# Designing a minibinder against a PpiC domain-containing protein

The target is a PpiC domain-containing protein from Neisseriaceae.

Target sequence: MKRIHTWLTATMLAVSLPAALALDIKPVDNIVAIVNDDVITRQELDLVTAQMRSQLPNGQNISTADLQQQALAQLIRKDLLVQAAKRANIRLSNADINEAIEQFAVQRNMSVKELIQRIAKEGINENQLRRTMTENLLAQKIEQSEVMGKSQVSDAEIDDAIARAQQEGRQLPPPVTAYSYHVQHILLKNDNDITRKLIEQIAQQARSGASFEQLARQYSQDGSAQNGGDLGWIIDGETVPPFEAAVKSLQPGQISMPVRTQFGWHVIRLVDVRSNDSPQERQRNGMRAVLVQEKREILLQNFLKQLHDQAYINIRPLD

Starting binder sequence: MESAREELWKLFYNGKFSATDYLYFFQFLLLVILIKDLSPEEQEKAYKEFLEEFKEAKKEYNRFI

A model of the two together, with the target as the first chain:
Amino acid sequence: MKRIHTWLTATMLAVSLPAALALDIKPVDNIVAIVNDDVITRQELDLVTAQMRSQLPNGQNISTADLQQQALAQLIRKDLLVQAAKRANIRLSNADINEAIEQFAVQRNMSVKELIQRIAKEGINENQLRRTMTENLLAQKIEQSEVMGKSQVSDAEIDDAIARAQQEGRQLPPPVTAYSYHVQHILLKNDNDITRKLIEQIAQQARSGASFEQLARQYSQDGSAQNGGDLGWIIDGETVPPFEAAVKSLQPGQISMPVRTQFGWHVIRLVDVRSNDSPQERQRNGMRAVLVQEKREILLQNFLKQLHDQAYINIRPLD
Amino acid sequence: MESAREELWKLFYNGKFSATDYLYFFQFLLLVILIKDLSPEEQEKAYKEFLEEFKEAKKEYNRFI
Repeated sequence: MKRIHTWLTATMLAVSLPAALALDIKPVDNIVAIVNDDVITRQELDLVTAQMRSQLPNGQNISTADLQQQALAQLIRKDLLVQAAKRANIRLSNADINEAIEQFAVQRNMSVKELIQRIAKEGINENQLRRTMTENLLAQKIEQSEVMGKSQVSDAEIDDAIARAQQEGRQLPPPVTAYSYHVQHILLKNDNDITRKLIEQIAQQARSGASFEQLARQYSQDGSAQNGGDLGWIIDGETVPPFEAAVKSLQPGQISMPVRTQFGWHVIRLVDVRSNDSPQERQRNGMRAVLVQEKREILLQNFLKQLHDQAYINIRPLD
Repeated sequence: MESAREELWKLFYNGKFSATDYLYFFQFLLLVILIKDLSPEEQEKAYKEFLEEFKEAKKEYNRFI
């Protein structure tokens, strides 16, 4: 529930929905900002600002101008990320969007039908919900793409960081207990009807006793295919949340149902599970988590700065 | 009764707005719509659960294959 649902959960941009209804009609005098080929309307800004004000805790004294500046910055940043995702040819299937909506509804103990009915009373129809969800998911995917494979931390980096912290008298990060999972997988990269039917057939064959290694060599589109789909030993945090949750739901020897991730469709076999309980390994895992997060934060800030610096942004006075 | 709501608002207001922050800001706005007719006690429980979801999501955001 926690990690998988959090990763897959996406939010509709409810605050901007009245502005989304006006997207077919954008008079120039209602434009508060231009972001490359997109505009941010006064209606969008006012809605986000009003929503931020309504959430303001009692006793907070934040001016409307400050809230407007924050709302505008968020809208510009969202536009930049969505534009970057589209330029990178990132695509979302209807299944991606449906799953994100369903995960949010399930977390609130309601059906998707119930969710849609309730937000409709506030003027939010299903098409608006789906559009906002799409934009939020695109923003997530481009950020993930920018850090993927670039934030790994070597054992030497971990050892050096621990040694420096100890020499400088700094407290080490909290140790992390982790299980290691020996996994195999089969990946099909596209999400279409052919791929879904094929991954289901592969999963059924594997669960019926067909050689997982041979199925991986035959069908998998991941680099591990030639090694029978073997990913070796993985730990918490090394794989995307839907993959990780599927692994954790398995017992050794078991094969998953098809699993959807941002990379495509997977079938996963759990070969073995172990825990490394040494205090040293737990300490290293704690440091690894901190160093990975630091690298990712730097990468994302540099990426966002590049998007902002390369964009045409024209902000009109907010008076 | 608005302590979790206050904490959520401060996190979004002062946030650096990664995609995870952005995603959860809009989920927060949807949440407010969905719980507005609940009792104050039920609303606070919902905000606390959402706050914990958001904190976990920020940790997960930094995990990739």

Every structure here, like every gain, loss or unchanged result, is computed rather than measured.

1. What happens on swapping the binder's leucine 30 to glycine, glutamate 60 to glycine and isoleucine 65 to phenylalanine? Result: predicted affinity decreases sharply, and the starting design remains the baseline. Leu30 originally rests against target Phe104, Glu60 sits near the similarly charged target Glu244, and Ile65 grazes target Met148. The variant cannot be placed reliably. Two glycines may loosen their helices while removing a hydrophobic contact, but no single swap can be blamed.

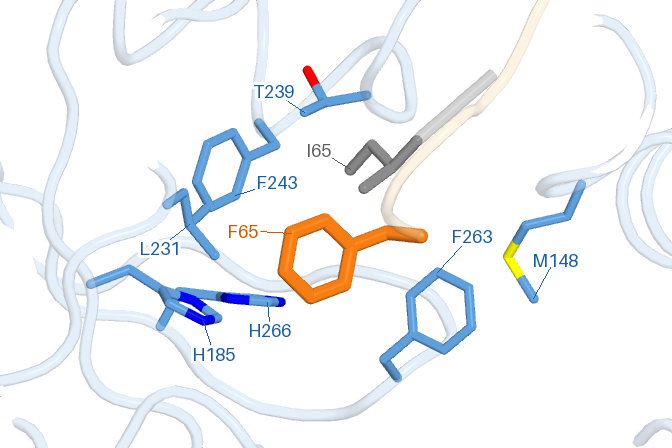
Isoleucine 65 to phenylalanine near target Met148, Thr239 and Phe243, with the old side chain gray, the new one orange and target residues blue. The close-ups each come from a single predicted structure, whose polar contacts are dashed; the text goes by what most predictions agree on, which may be fewer bonds.

2. How does the binder fare with leucine 29 to tyrosine and glutamate 53 to glutamine? Result: it is expected to be a much stronger binder and becomes the baseline. In the second helix, Tyr29 keeps leucine's contact with target Gln51 and also reaches Ile124, suggesting that the larger ring bridges the two. In the third helix, position 53 trades a salt bridge with target Arg108 for packing against Gln107. Binder Phe25 also gains contact with target Gln55. Either swap could be responsible.

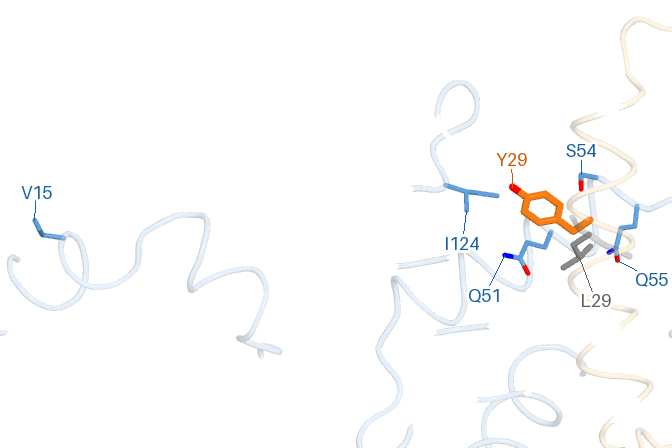
Leucine 29 to tyrosine, with target Gln51, Gln55 and Ile124.

3. What about arginine 5 to lysine, threonine 20 to isoleucine and valine 32 to tryptophan? Result: a predicted gain, and all three carry forward. In the first helix, Lys5 keeps a hydrogen bond to the target backbone at Ser54 but loses the one at Leu56. Ile20 gives up a hydrogen bond to target Gln140, while Trp32 lies against target Ser54, which valine only brushes. Added packing, including binder Leu30 against target Ile119, may outweigh the lost bonds.

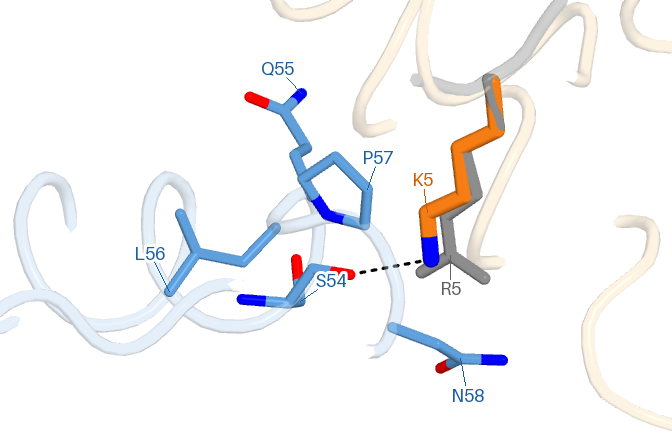
Arginine 5 to lysine, beside target Ser54, Gln55, Leu56 and Pro57.

4. What follows from isoleucine 20 to glutamine and isoleucine 33 to arginine? Result: a far poorer predicted binder, so the baseline stays. Position 20 has little contact either way. Arg33 forms a salt bridge and a hydrogen bond with target Glu122, but both it and binder Leu30 lose contact with target Ile119. Hydrophobic coverage here may be worth more than a new charge pair.

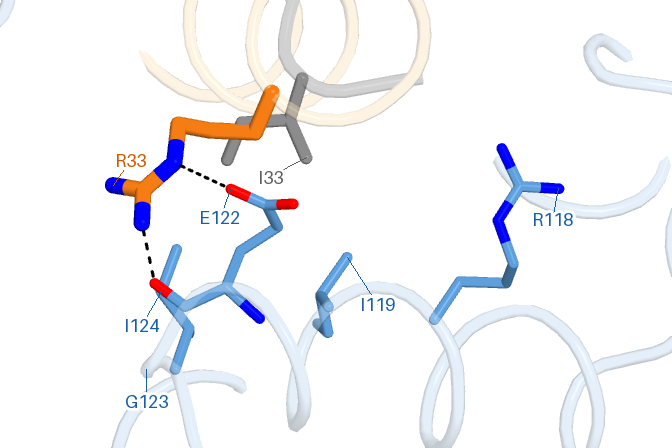
Isoleucine 33 to arginine, with target Arg118, Ile119 and Glu122.

5. How do phenylalanine 17 to leucine, phenylalanine 26 to tryptophan and leucine 34 to lysine act together? Result: they are predicted to be very damaging and are dropped. In the baseline, Phe17 touches target Gln74, Phe26 fits against target Leu129, Thr132 and Met133, and Leu34 nestles among target Phe104, Arg108, Met110, Leu115 and Arg118. No dependable complex emerges for the variant. Lysine probably clashes chemically with that greasy, arginine-flanked patch, and tryptophan may be too bulky.

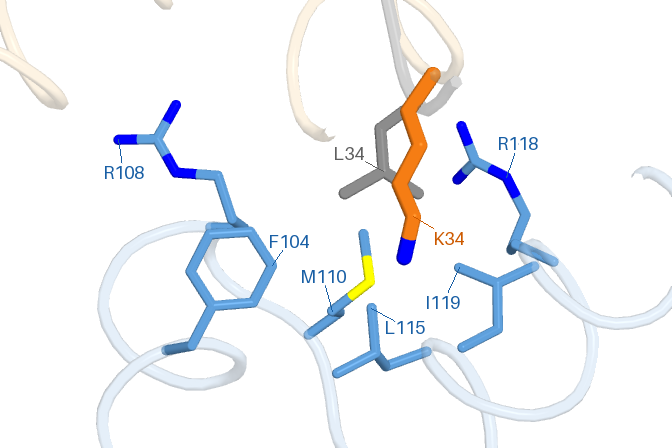
Leucine 34 to lysine, overlaid on the baseline pose among target Phe104, Met110, Leu115 and Arg118.

6. What is the effect of isoleucine 33 to serine with alanine 46 to lysine? Result: a large predicted loss, leaving the baseline unchanged. Ser33 still touches target Glu122 but not Ile119, and Lys46 finds no lasting partner where alanine skims target Arg108. The binder also shifts. As in round 4, a polar residue at 33 accompanies the loss, which suggests a role for isoleucine without isolating it.

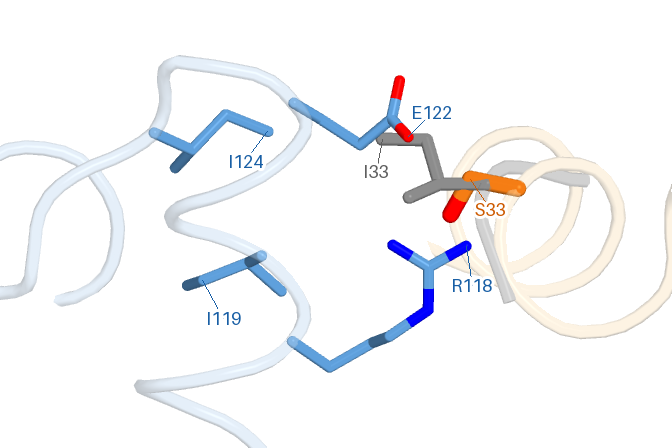
Isoleucine 33 to serine, near target Arg118, Ile119 and Glu122.

7. Where do lysine 5 to glutamate, isoleucine 20 to arginine and phenylalanine 26 to glutamate lead? Result: the variant is expected to be a much weaker binder and is set aside. Glu5 lets go of target Ser54 and Gln55, Arg20 only grazes target Glu143, and the binder moves. Glu26 retains target Thr132 but loses Leu129 and Met133. Putting a charge beside these nonpolar residues is a plausible cost.

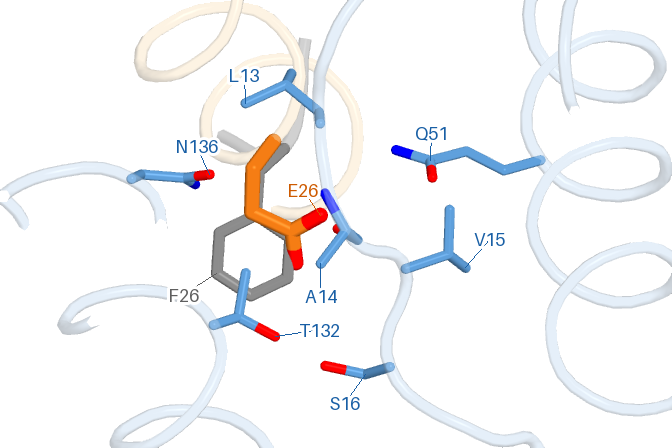
Phenylalanine 26 to glutamate, with target Gln51, Thr132 and Asn136.

8. What comes of glutamine 53 to threonine and asparagine 62 to serine? Result: predicted affinity is about the same, and neither swap is kept. The shorter Thr53 scarcely reaches target Gln107, and Ser62, like asparagine, only skims target Gln293 and Arg296. These contacts appear to contribute little.

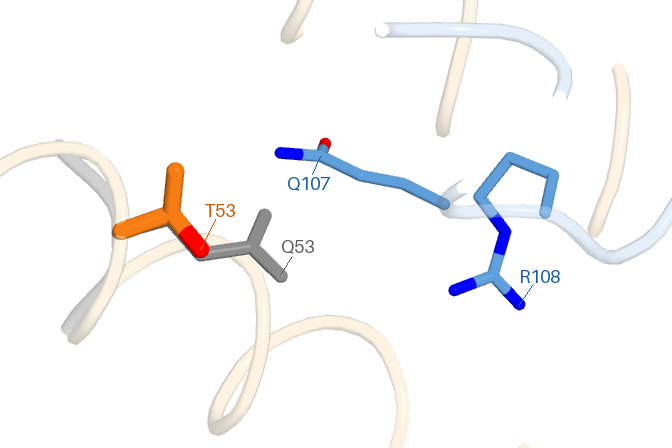
Glutamine 53 to threonine, beside target Gln107 and Arg108.

9. How does the design respond to leucine 23 to tyrosine and phenylalanine 64 to glycine? Result: the pair is predicted to be tolerated, without displacing the baseline. Tyr23 adds target Leu137 to the existing contacts with Met133 and Asn136. Gly64 abandons the ring's packing against target Gly237, Pro241 and Glu244. A gain and a loss may cancel, or both may be minor.

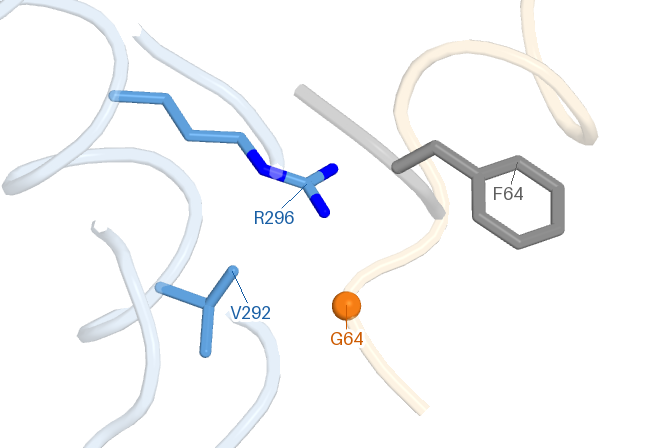
Phenylalanine 64 to glycine near target Val292 and Arg296, with the old binder overlaid on the new pose.

10. What if the swaps are glutamine 53 to tyrosine and phenylalanine 64 to leucine? Result: no clear predicted change, so the baseline holds. Tyr53 touches target Gln103 as well as Gln107, while Leu64 only brushes target Pro241. Together with round 9, this suggests that the ring at 64 is not essential.

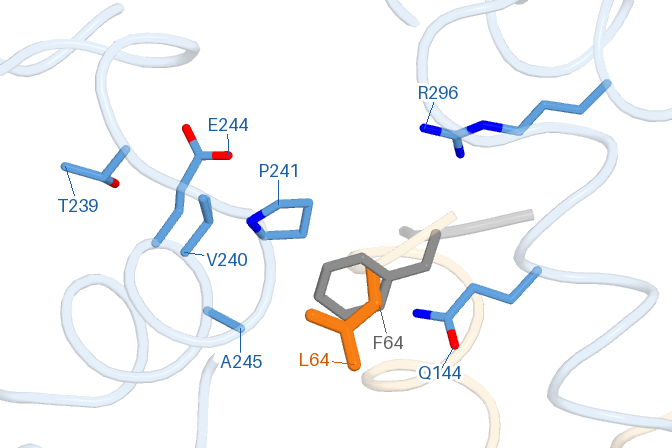
Phenylalanine 64 to leucine, with target Thr239, Pro241 and Glu244.

11. What do phenylalanine 28 to leucine and glutamine 53 to histidine do? Result: a comparable predicted binder, which is not adopted. Leu28 still meets target Gln55, and His53 still meets target Gln107. Each replacement preserves its predecessor's contact, which may explain the even outcome.

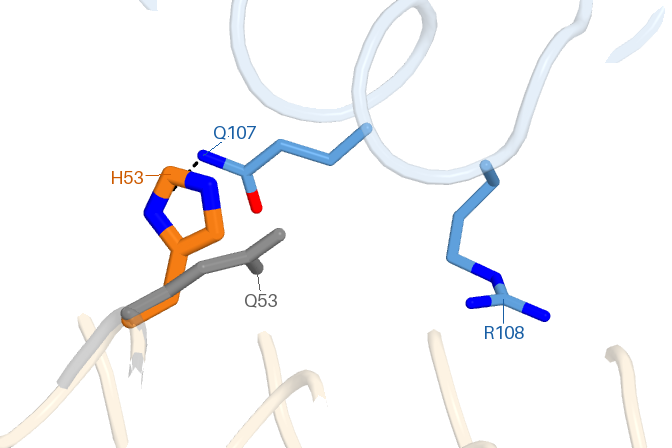
Glutamine 53 to histidine, near target Gln107 and Arg108.

12. How does tyrosine 22 to glutamine fare alongside leucine 23 to tyrosine? Result: predicted affinity increases, and this becomes the baseline. Gln22 keeps target Lys78, loses Gln74, and hydrogen bonds to Asn136 through its side chain, where Tyr22 uses its backbone. Tyr23 again reaches target Leu137. An amide may suit this polar spot while the neighboring ring extends the packing. Tyr23 has a different companion swap in round 9, so the credit cannot be divided.

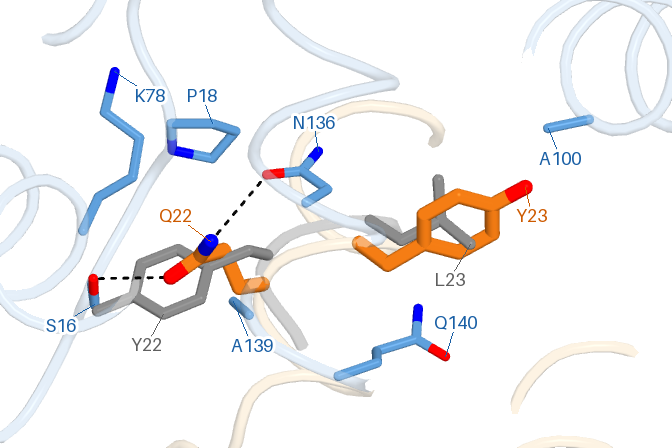
Tyrosine 22 to glutamine and leucine 23 to tyrosine, with target Lys78, Asn136 and Gln140.

13. What happens with tryptophan 9 to tyrosine and asparagine 62 to aspartate? Result: the swaps are predicted to be roughly neutral, and the baseline stands. Tyr9 loses target Gln60 but still covers Leu56 and Pro57, so a smaller aromatic ring seems sufficient. Asp62 makes only glancing contact with target Arg296.

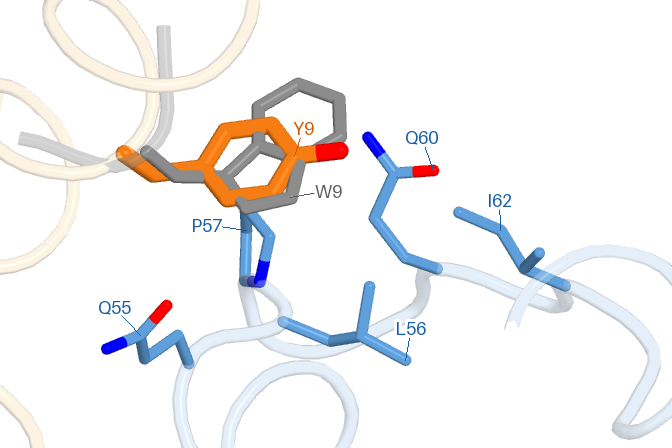
Tryptophan 9 to tyrosine, beside target Leu56, Pro57 and Gln60.

14. What is the outcome of phenylalanine 17 to leucine, tyrosine 29 to serine and leucine 30 to arginine? Result: a large predicted loss, and the swaps are discarded. In the baseline, Phe17 bonds through its backbone to target Arg77, Tyr29 spans target Leu47, Gln51 and Ile124, and Leu30 covers target Phe104 and Ile119. The variant's placement is too uncertain to read. Serine is probably too small for the span and arginine too polar for the patch, though Leu17, shared with round 5, may also contribute.

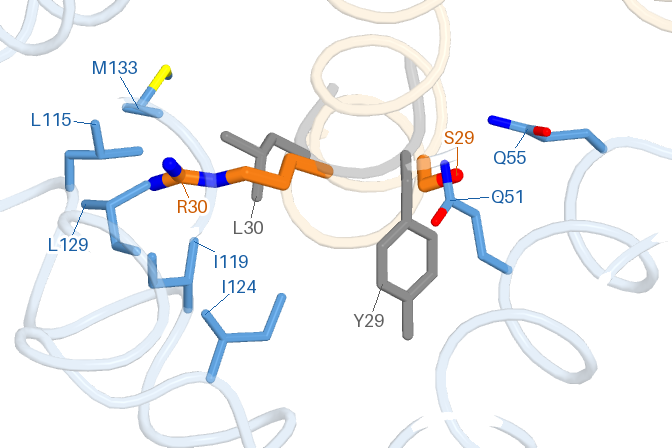
Leucine 30 to arginine and tyrosine 29 to serine, overlaid on the baseline pose near target Gln51, Ile119 and Ile124.

The best design overall comes from round 12 and combines the swaps of rounds 2, 3 and 12. It is a far better predicted binder than the start, with a confidently modelled interface.

Final binder sequence: MESAKEELWKLFYNGKFSAIDQYYFFQFYLLWILIKDLSPEEQEKAYKEFLEQFKEAKKEYNRFI

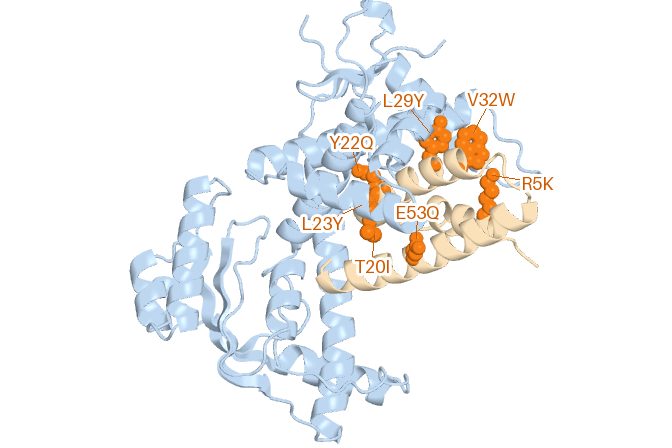
The final complex, with the target pale blue, the binder pale orange and side chains that differ from the start as orange spheres.

The predictions favor a binder whose second helix presents a broad hydrophobic face: Phe26 against target Leu129 and Met133, Tyr29 between target Gln51 and Ile124, and aliphatic residues at 30, 33 and 34 over the patch formed by target Phe104, Leu115 and Ile119. They also favor an amide at 22 paired with tyrosine at 23, around target Asn136. Lys5, Trp32 and an aromatic residue at 9 cover the target from Ser54 to Pro57. Binder positions 28, 53, 62 and 64 appear more forgiving.

The predictions argue against glycine, small polar or charged residues at 26, 29, 30, 33 and 34, even when a salt bridge is on offer. Every large predicted loss includes such a swap, although always in company with others.